# Mutations in a nanobody against a Bacteroidota chondroitin polymerase

The nanobody covered a surface of Bacteroidota chondroitin polymerase made up of several loops, rich in charged side chains, and a helical stretch bearing hydrophobic and polar residues. All structures and binding outcomes described here were computed, and none was checked by experiment.

Target sequence: MTASLIIATYNWPRALKLVLESALKQTVLPDEILIADDGSTSETKNLVEEFQQKTSLPIHHIWHEDDGFRLSEIRNKSIKAAKSDYIIQVDGDTVLHPDFVKNHLHLAETNTFLSGSRVLLSEEVSKIAEQEILIKFSPFSKGIKNRFNATYLPLLNVFRKPKNEPLEKLIFQVRGCNMSFWKKDLLEVNGYNEDIRGWGREDSEIALRLLKKGVGFKKIKNAAIQYHLHHKEAPKNQLPFNDQLLNEAKKMKAFTTRNGIEKL

Starting nanobody: EVQLVESGGGVVQPGGSLRLSCAASGFTFSPKIMSWVRQAPGKGPEWVSSISSYGTVTLYADSVKGRFTISRDNSKNTLYLQMNSLRPEDTALYYCAKEGSNRERFFDYSSQGTLVTVSS

Co-folded model of the target and the binder:
């Protein structure tokens, strides 16, 4: 199976550098990397070009104009451009454990999408990582806030099966910064709902539609580890409207969105 | 320059109807989520309704659900609010609001609005 790694970013080239460094040091490399860039300035473009020249691994910069928080749209553009069978999705501030890609590929199942968790780094450790290009961490590293999530125990996932819980509970167990999907399944639901703007619920909403289609959800624990750099919280002023969009999607029989990869 | 010009307000008796319009210019209208916001005397702004980019989803505050209908005509860059079964508590200054271009703001709107007064 082939894999595309999609990294979402916006105007934080120092974080993106760490994520790209960690991606290039994976024990199992993806077949390509796509940078889903929600309107960054030229500093980010220059960084991506540096990495494009540094490796033979294809790195594609998918960019659109800076016009609000349009994560769903840039992810859809990247999914459409991806050439691989399997999509691994991370954020541009989540540094990857060396086995991150390997774990997603080994745990992949037909008709199933995955979500892992994240390890939160303190502000102090995050600044040091940016300055010193630090990409290796352990559960005993200073500044780790949730150390159990940092413990690498991939065998805990060997017998995990897709969750059998109410749809309304499952959709809040996903983390958009750590998900993987079959590209075919994403296309069949027409990707992300681009009506969702600003922070929150885009991941829950696509998970809802995948579950409605009959795609299973499997949570990964203690594998596919990523280290989330400290940052100020995004404004959540659109969350009430995104909750309403999610609630409308719950009521619909359809599992596709009209405003997705294709405009229906 | 972004411009949002509301019209169609007026004085109406309880149970009556009004149709508000908002003419938009200075930005690409069709991909933007558009909303109506109202401000009653002595109160803060209250979200009324929103409509998705191509009209595929409409959302309403509980207080107006079933009585108000939001719509848009992307070919005319115009947003509408059909208000039926009006009540005195619907009395407010009504603003058209565009999805904000800045990541820090929920939406942008005109400072003028159109006044709706519902009284016997």
């Amino acid at each position: 199976m082939t894999a595309s790694l999609i990294i979402a970013t916006y105007n934080w080239p120092r974080a993106l550098k760490l994520v790209l460094e960690s991606a290039l040091k994976q024990t199992v490399l993806p077949d390509e990397i796509l940078i889903a860039d929600d309107g960054s300035t030229s500093e980010t473009k220059n960084l991506v070009e540096e990495f494009q020249q540094k490796t033979s691994l294809p790195i594609h910069h998918i960019w659109h104009e800076d016009d609000g928080f349009r994560l769903s749209e840039i992810r859809n553009k990247s999914i459409k451009a991806a050439k691989s069978d399997y999509i691994i999705q991370v954020d541009g501030d989540t540094v990857l454990h060396p086995d991150f890609v390997k774990n997603h590929l080994h745990l992949a199942e037909t008709n199933t999408f995955l979500s892992g968790s994240r390890v939160l780094l303190s502000e102090e450790v995050s600044k040091i990582a940016e300055q010193e290009i630090l990409i290796k961490f352990s559960p005993f590293s200073k500044g780790i806030k949730n150390r159990f999530n940092a413990t690498y125990l991939p065998l805990l996932n060997v017998f995990r099966k897709p969750k059998n819980e109410p749809l309304e509970k499952l959709i809040f167990q996903v983390r958009g910064c750590n998900m993987s999907f079959w590209k075919k399944d994403l296309l069949e639901v027409n990707g992300y709902n681009e009506d969702i703007r600003g922070w929150g619920r885009e991941d829950s909403e696509i998970a809802l539609r995948l579950l409605k289609k009959g795609v299973g959800f499997k949570k990964i624990k203690n594998a596919a580890i990523q280290y989330h750099l400290h940052h100020k919280e995004a404004p959540k002023n659109q969350l009430p409207f995104n909750d309403q969009l999610l609630n409308e999607a719950k009521k619909m029989k359809a599992f596709t969105t009209r405003n997705g990869i294709e405009k229906l | 320059e972004v411009q949002l010009v509301e019209s169609g307000g007026g004085v109406v008796q309880p149970g009556g109807s009004l149709r508000l319009s908002c003419a938009a210019s200075g930005f690409t209208f069709s991909p933007k989520i558009m909303s109506w916001v109202r401000q009653a005397p002595g109160k803060g702004p209250e979200w009324v309704s929103s409509i998705s980019s191509y009209g595929t989803v409409t959302l309403y505050a509980d207080s107006v659900k079933g009585r108000f209908t939001i719509s848009r005509d992307n070919s005319k860059n115009t947003l509408y609010l059909q208000m039926n079964s009006l009540r005195p508590e619907d009395t407010a200054l009504y603003y058209c609001a565009k999805e904000g271009s800045n990541r820090e703001r929920f939406f942008d709107y005109s400072s003028q609005g159109t006044l709706v007064t519902v009284s016997s």

Residues are numbered sequentially along each chain, without an antibody numbering scheme. The target's loops contributed Tyr10, Asp38, Asp67 to Phe69, Asp195, Arg197, Asn237, Arg258 and Asn259, while its helical stretch presented Gln238, Phe241, Gln244 and Leu245. Each round compared one mutant with the current lead, initially the starting nanobody.

Round 1. T56I replaced binder Thr56, which rested against target Arg258. Predicted binding was essentially unchanged, and threonine stayed. Isoleucine made the same contact, suggesting that the hydroxyl mattered little there.

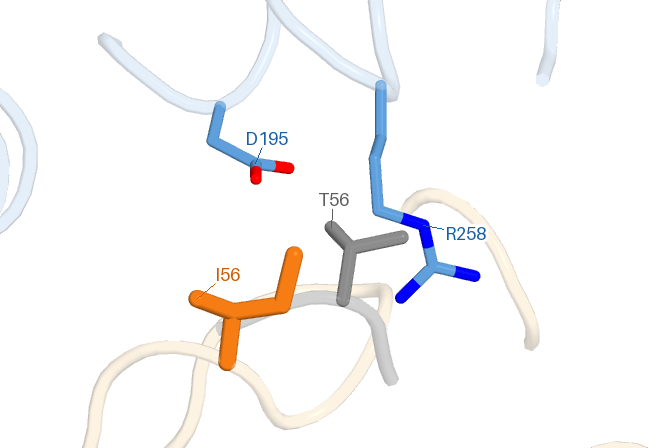
T56I with target Asp195 and Arg258, showing the old side chain in gray, the new one in orange and target residues in blue. These views use one predicted model apiece and draw its polar contacts as dashes; the text follows the consensus of the predictions, so the two can differ.

Round 2. R103T replaced binder Arg103, which formed a salt bridge with target Asp38 and lay against Tyr10, Gly68 and Phe69. Computed binding went down. The mutant could not be placed reliably, but a short, neutral threonine would be expected to lose the salt bridge.

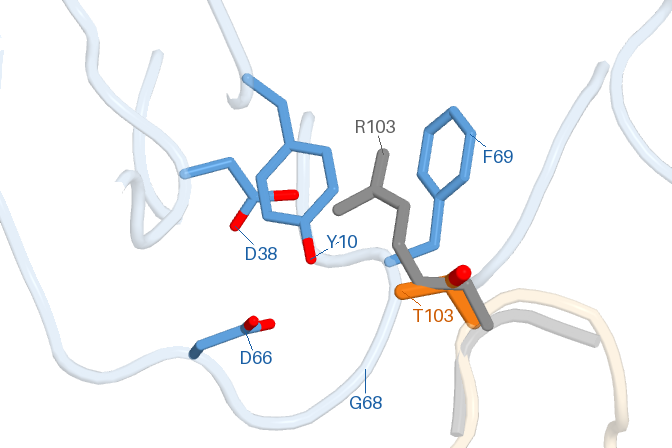
R103T, overlaid on the current lead's pose, with target Tyr10, Asp38, Gly68 and Phe69.

Round 3. F106D put an acid in place of binder Phe106, whose ring contacted target Asn237, Gln238 and Phe241. The mutation was predicted to impair binding. Its pose was uncertain, although a carboxylate may be costly to desolvate beside these uncharged residues.

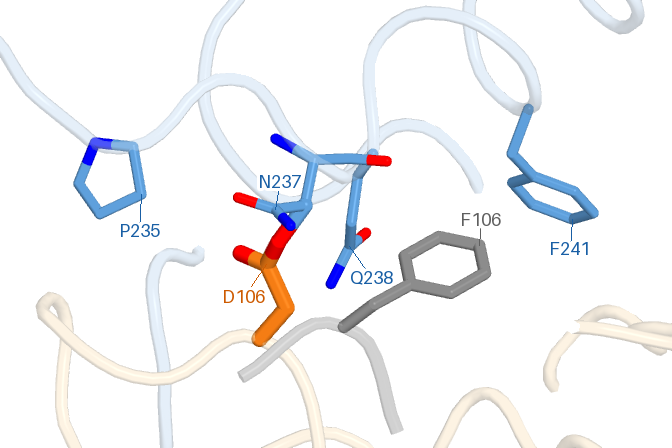
F106D with target Asn237, Gln238 and Phe241.

Round 4. S52T added a methyl group to binder Ser52, which touched target Asp195. Predicted binding was stronger, and the mutant became the current lead. Thr52 touched the same residue, so the contacts did not explain the gain; the branched side chain may have filled the space better.

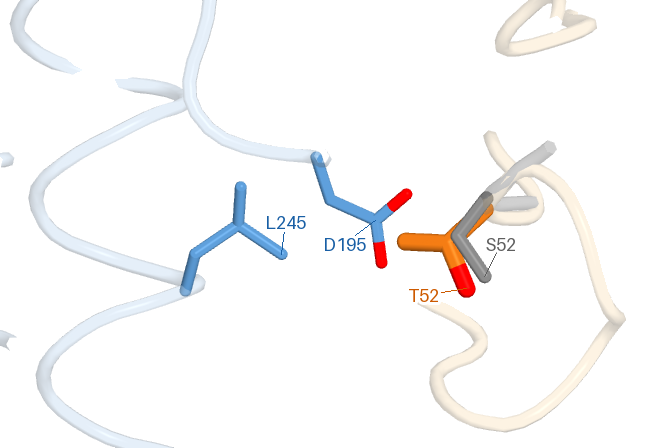
S52T with target Asp195 and Leu245.

Round 5. S101L replaced binder Ser101, which hydrogen-bonded to target Asp67 and, backbone to backbone, to Gly68. The change was predicted to destabilize the complex. Leucine rested on Asp67 with neither bond. That loss apparently outweighed new polar contacts from binder Arg103 to target Tyr10, Asp38 and Asp66.

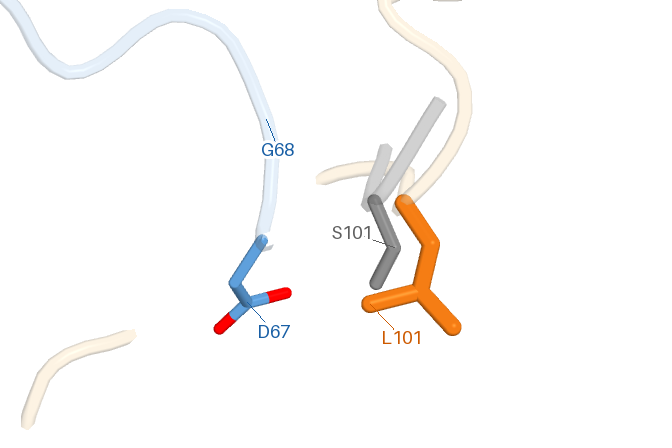
S101L with target Asp67 and Gly68.

Round 6. T56Y introduced an aromatic ring at binder Thr56, next to target Arg258. Computed binding went up sharply, and the current lead became S52T/T56Y. Tyr56 lay against both Arg258 and Asn259 of the target, and binder Thr52 gained a hydrogen bond to target Asp195. The ring's broader reach and the new bond probably both contributed.

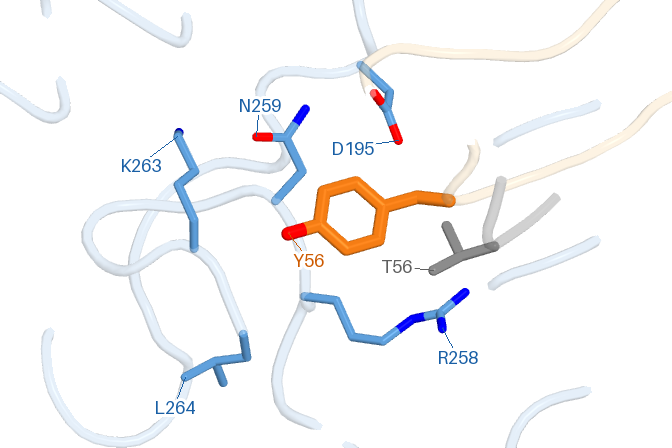
T56Y with target Asp195, Arg258 and Asn259.

Round 7. R103P substituted proline for binder Arg103, the partner of target Asp38, Tyr10, Gly68 and Phe69. Predicted binding was much weaker. Proline only grazed target Phe69, Pro235 and Asn237. A new hydrogen bond from binder Ser53 to target Asp195 seemingly could not offset the lost salt bridge and packing.

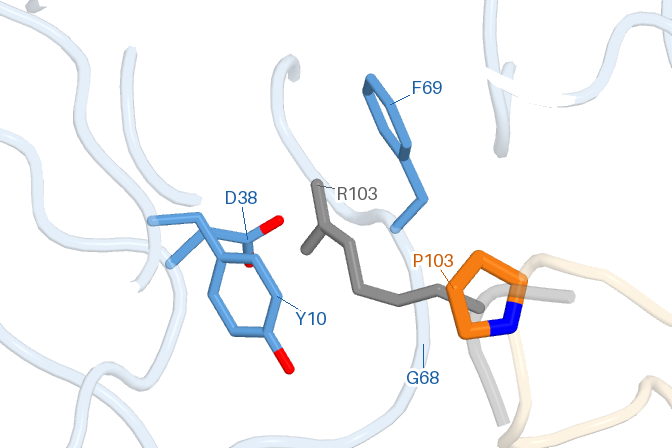
R103P with target Tyr10, Asp38, Gly68 and Phe69.

Round 8. F106N placed a neutral amide at binder Phe106, which now contacted target Gln238 and Phe241. Computed binding held about level, and phenylalanine was kept. Asn106 hydrogen-bonded to the side chain and backbone of target Asn237, plausibly compensating for the missing ring.

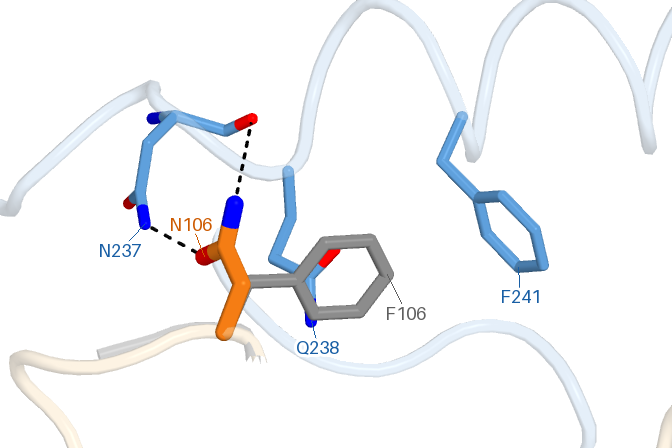
F106N with target Asn237, Gln238 and Phe241.

Round 9. T52S restored serine at binder Thr52, which touched and hydrogen-bonded to target Asp195. The reversal was predicted to destabilize the complex greatly. Serine kept the contact but lost the bond, while binder Tyr54 picked up target Asn259. Since both side chains carry a hydroxyl, threonine's methyl may have helped orient it.

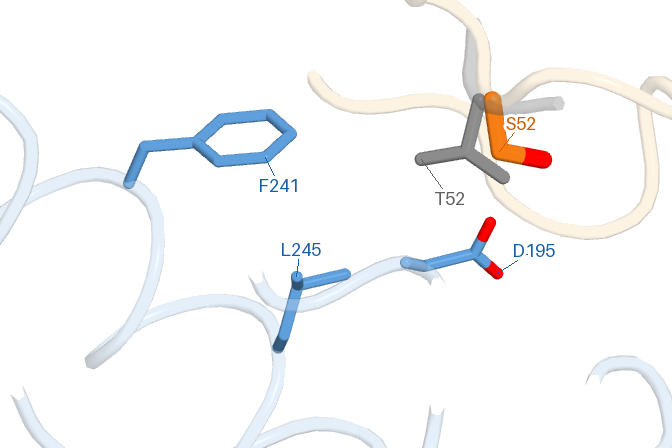
T52S with target Asp195, Phe241 and Leu245.

Round 10. F106E exchanged binder Phe106, beside target Gln238 and Phe241, for glutamate. Predicted binding was weaker. Glu106 scarcely reached target Asn237 and Gln238, and binder Val57 and Glu99 lost their packing against target Leu245 and Arg197, respectively. With aspartate also unfavorable and asparagine tolerated, negative charge was the likely liability.

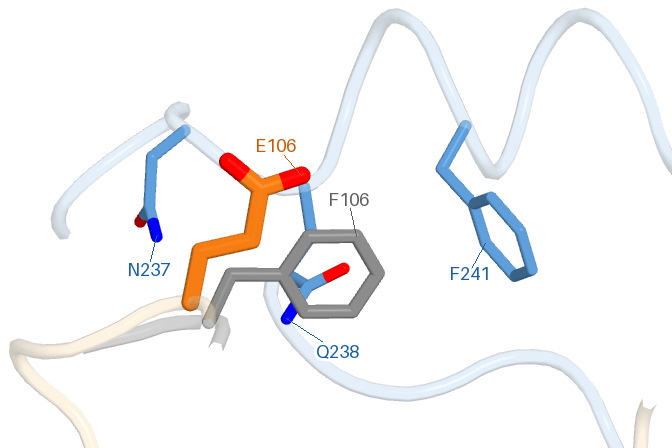
F106E with target Asn237, Gln238 and Phe241.

Round 11. S53T added a methyl group to binder Ser53, which hydrogen-bonded to target Arg197. Computed binding went down steeply. Thr53 bonded instead to target Asp195 and Asn259. Binder Tyr54 gained contacts with target Asn259 and Lys263, while binder Leu59 left target Leu245. Branching may have steered the hydroxyl away from a more valuable partner.

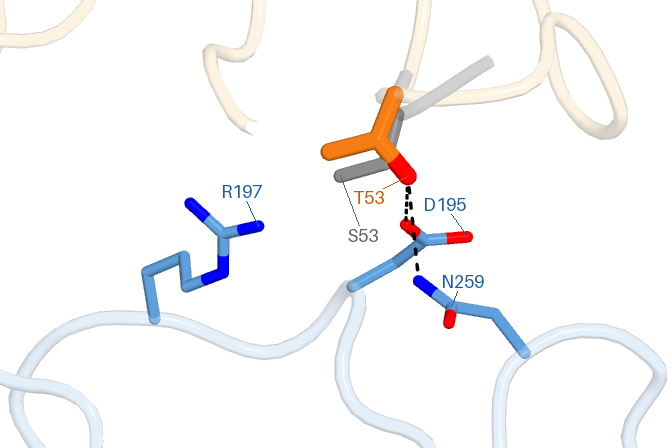
S53T with target Asp195, Arg197 and Asn259.

Round 12. S53M gave binder Ser53 a long, nonpolar side chain in place of the hydroxyl bonded to target Arg197. This was predicted to impair binding severely. Methionine merely brushed target Glu194, Asp195, Arg197 and Asn259, and binder Thr52 lost its bond to Asp195. The position appeared to need a small polar residue.

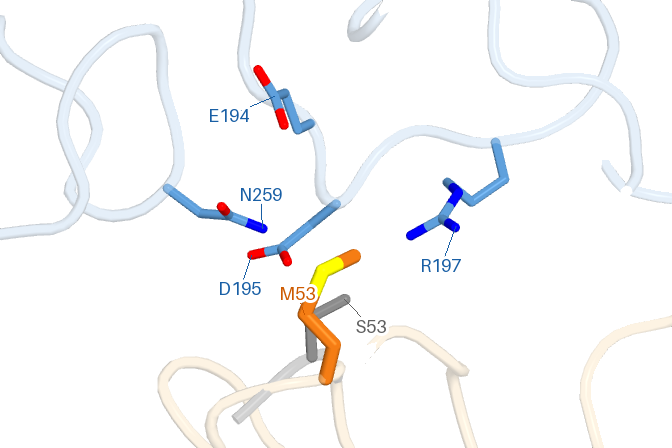
S53M with target Glu194, Asp195, Arg197 and Asn259.

Round 13. G100S added a side chain to binder Gly100, which had only marginal contact with target Gly68. The mutation was predicted to improve binding, making S52T/T56Y/G100S the current lead. Ser100 remained peripheral, but binder Arg103 gained a hydrogen bond to the Gly68 backbone, while binder Leu59 lost contact with target Leu245. Serine may have acted indirectly by restricting the loop's flexibility.

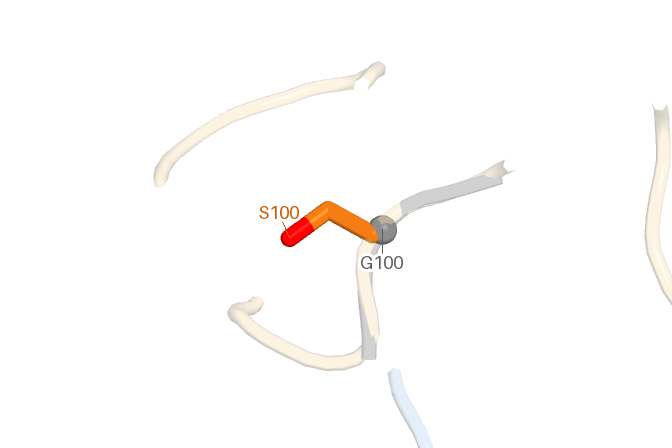
G100S, with no target residue near enough to be drawn.

Round 14. R103F put an aromatic ring at binder Arg103, which paired with target Asp38, bonded to Gly68 and lay against Tyr10 and Phe69. Predicted binding was far weaker. Phe103 contacted target Pro235 instead, and binder Val57 lost target Leu245. The nonpolar ring presumably could not satisfy arginine's polar partners.

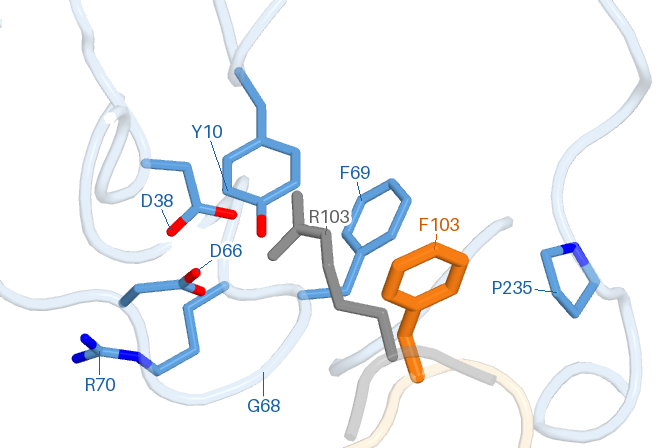
R103F with target Tyr10, Asp38, Gly68, Phe69 and Pro235.

Round 15. R103Y substituted tyrosine for binder Arg103, within the same cluster of target Tyr10, Asp38, Gly68 and Phe69. Computed binding went down markedly. Tyrosine preserved the packing, and binder Leu59 and Glu104 gained contacts with target Leu245 and Pro235, respectively. The missing salt bridge and Gly68 hydrogen bond were therefore the likely cause.

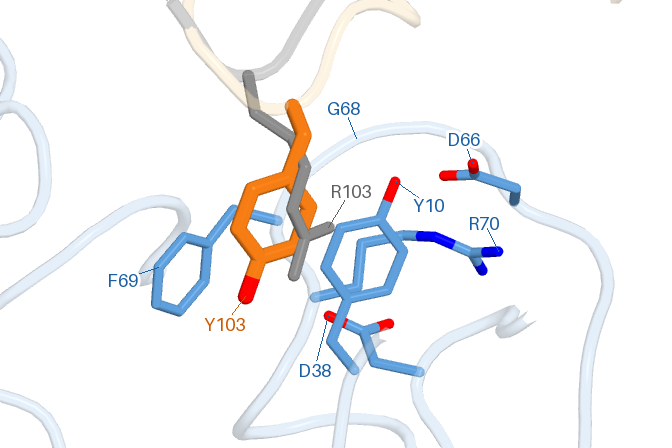
R103Y with target Tyr10, Asp38, Gly68 and Phe69.

Round 16. E99R reversed the charge of binder Glu99, which lay against target Arg197 in a salt bridge. It was predicted to destabilize the complex substantially. Arg99 hydrogen-bonded to target Gln238 and touched Phe241. Target Arg197 also lost its contacts with binder Pro31, Ile33 and Ser53 and sat near the like charge of binder Lys32. Repulsion probably disrupted this network, despite Ile33 and Ser53 finding new partners in target Asp195 and Asn259.

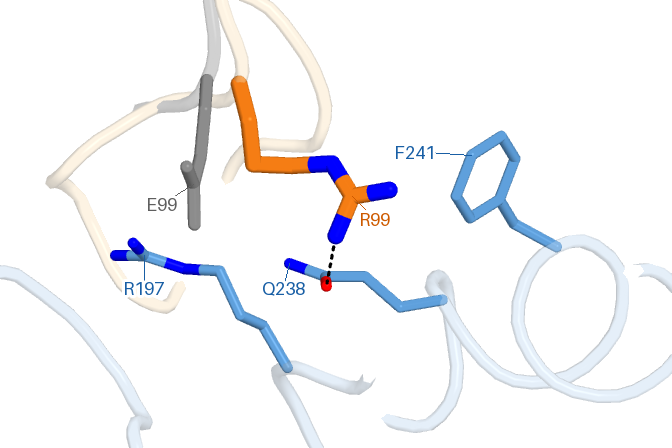
E99R with target Arg197, Gln238 and Phe241.

Round 17. R103Q placed a neutral, polar side chain at binder Arg103, the counterion of target Asp38 and neighbor of Tyr10, Gly68 and Phe69. Predicted binding was much weaker. Glutamine nevertheless kept the packing and hydrogen-bonded to both Asp38 and Gly68, which pointed to the positive charge itself as the important feature.

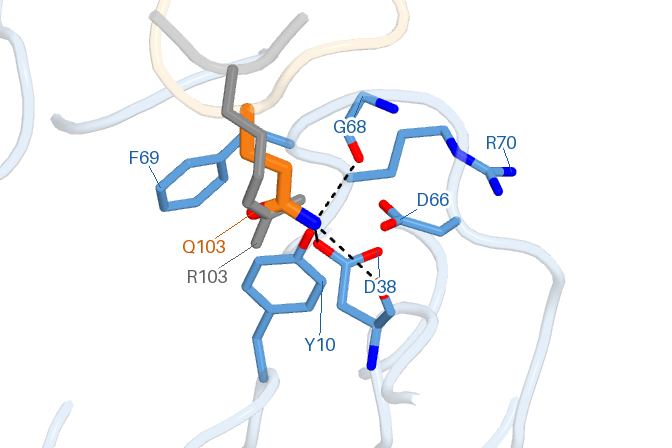
R103Q with target Tyr10, Asp38, Gly68 and Phe69.

The highest-ranked design of the series was S52T/T56Y/G100S, with a confidently modelled interface and far stronger predicted binding than the starting nanobody.

Final nanobody: EVQLVESGGGVVQPGGSLRLSCAASGFTFSPKIMSWVRQAPGKGPEWVSSITSYGYVTLYADSVKGRFTISRDNSKNTLYLQMNSLRPEDTALYYCAKESSNRERFFDYSSQGTLVTVSS

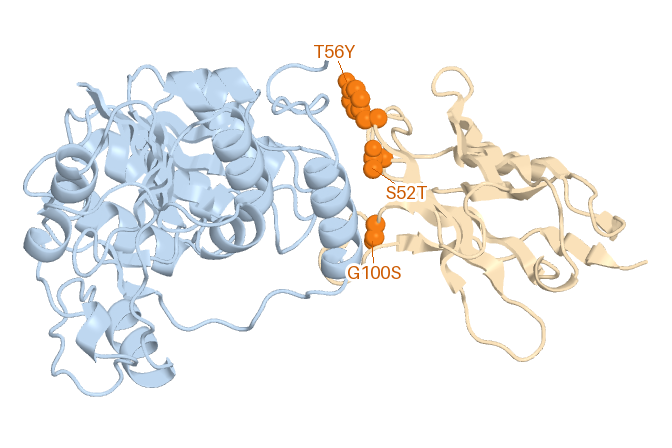
The final complex, with the target in pale blue, the binder in pale orange and the S52T/T56Y/G100S side chains as orange spheres.

Overall, the predictions favored a binder with two charged anchors: Arg103 against target Asp38, and Glu99 against target Arg197. Around them, they preferred closely fitted hydroxyl side chains, with binder Thr52 bonding to target Asp195, Ser53 to Arg197, and Ser101 to Asp67. They also favored tyrosine at binder position 56, spanning target Arg258 and Asn259, and serine over glycine at 100. Binder position 106 accepted either phenylalanine against the target's helix or asparagine bonded to target Asn237.

The changes to avoid in the binder, by the same predictions, were an uncharged residue at 103, charge reversal at 99, an acid at 106, and larger side chains at 53 or 101. Even serine and threonine were not interchangeable, as the extra methyl was favored at 52 and strongly disfavored at 53.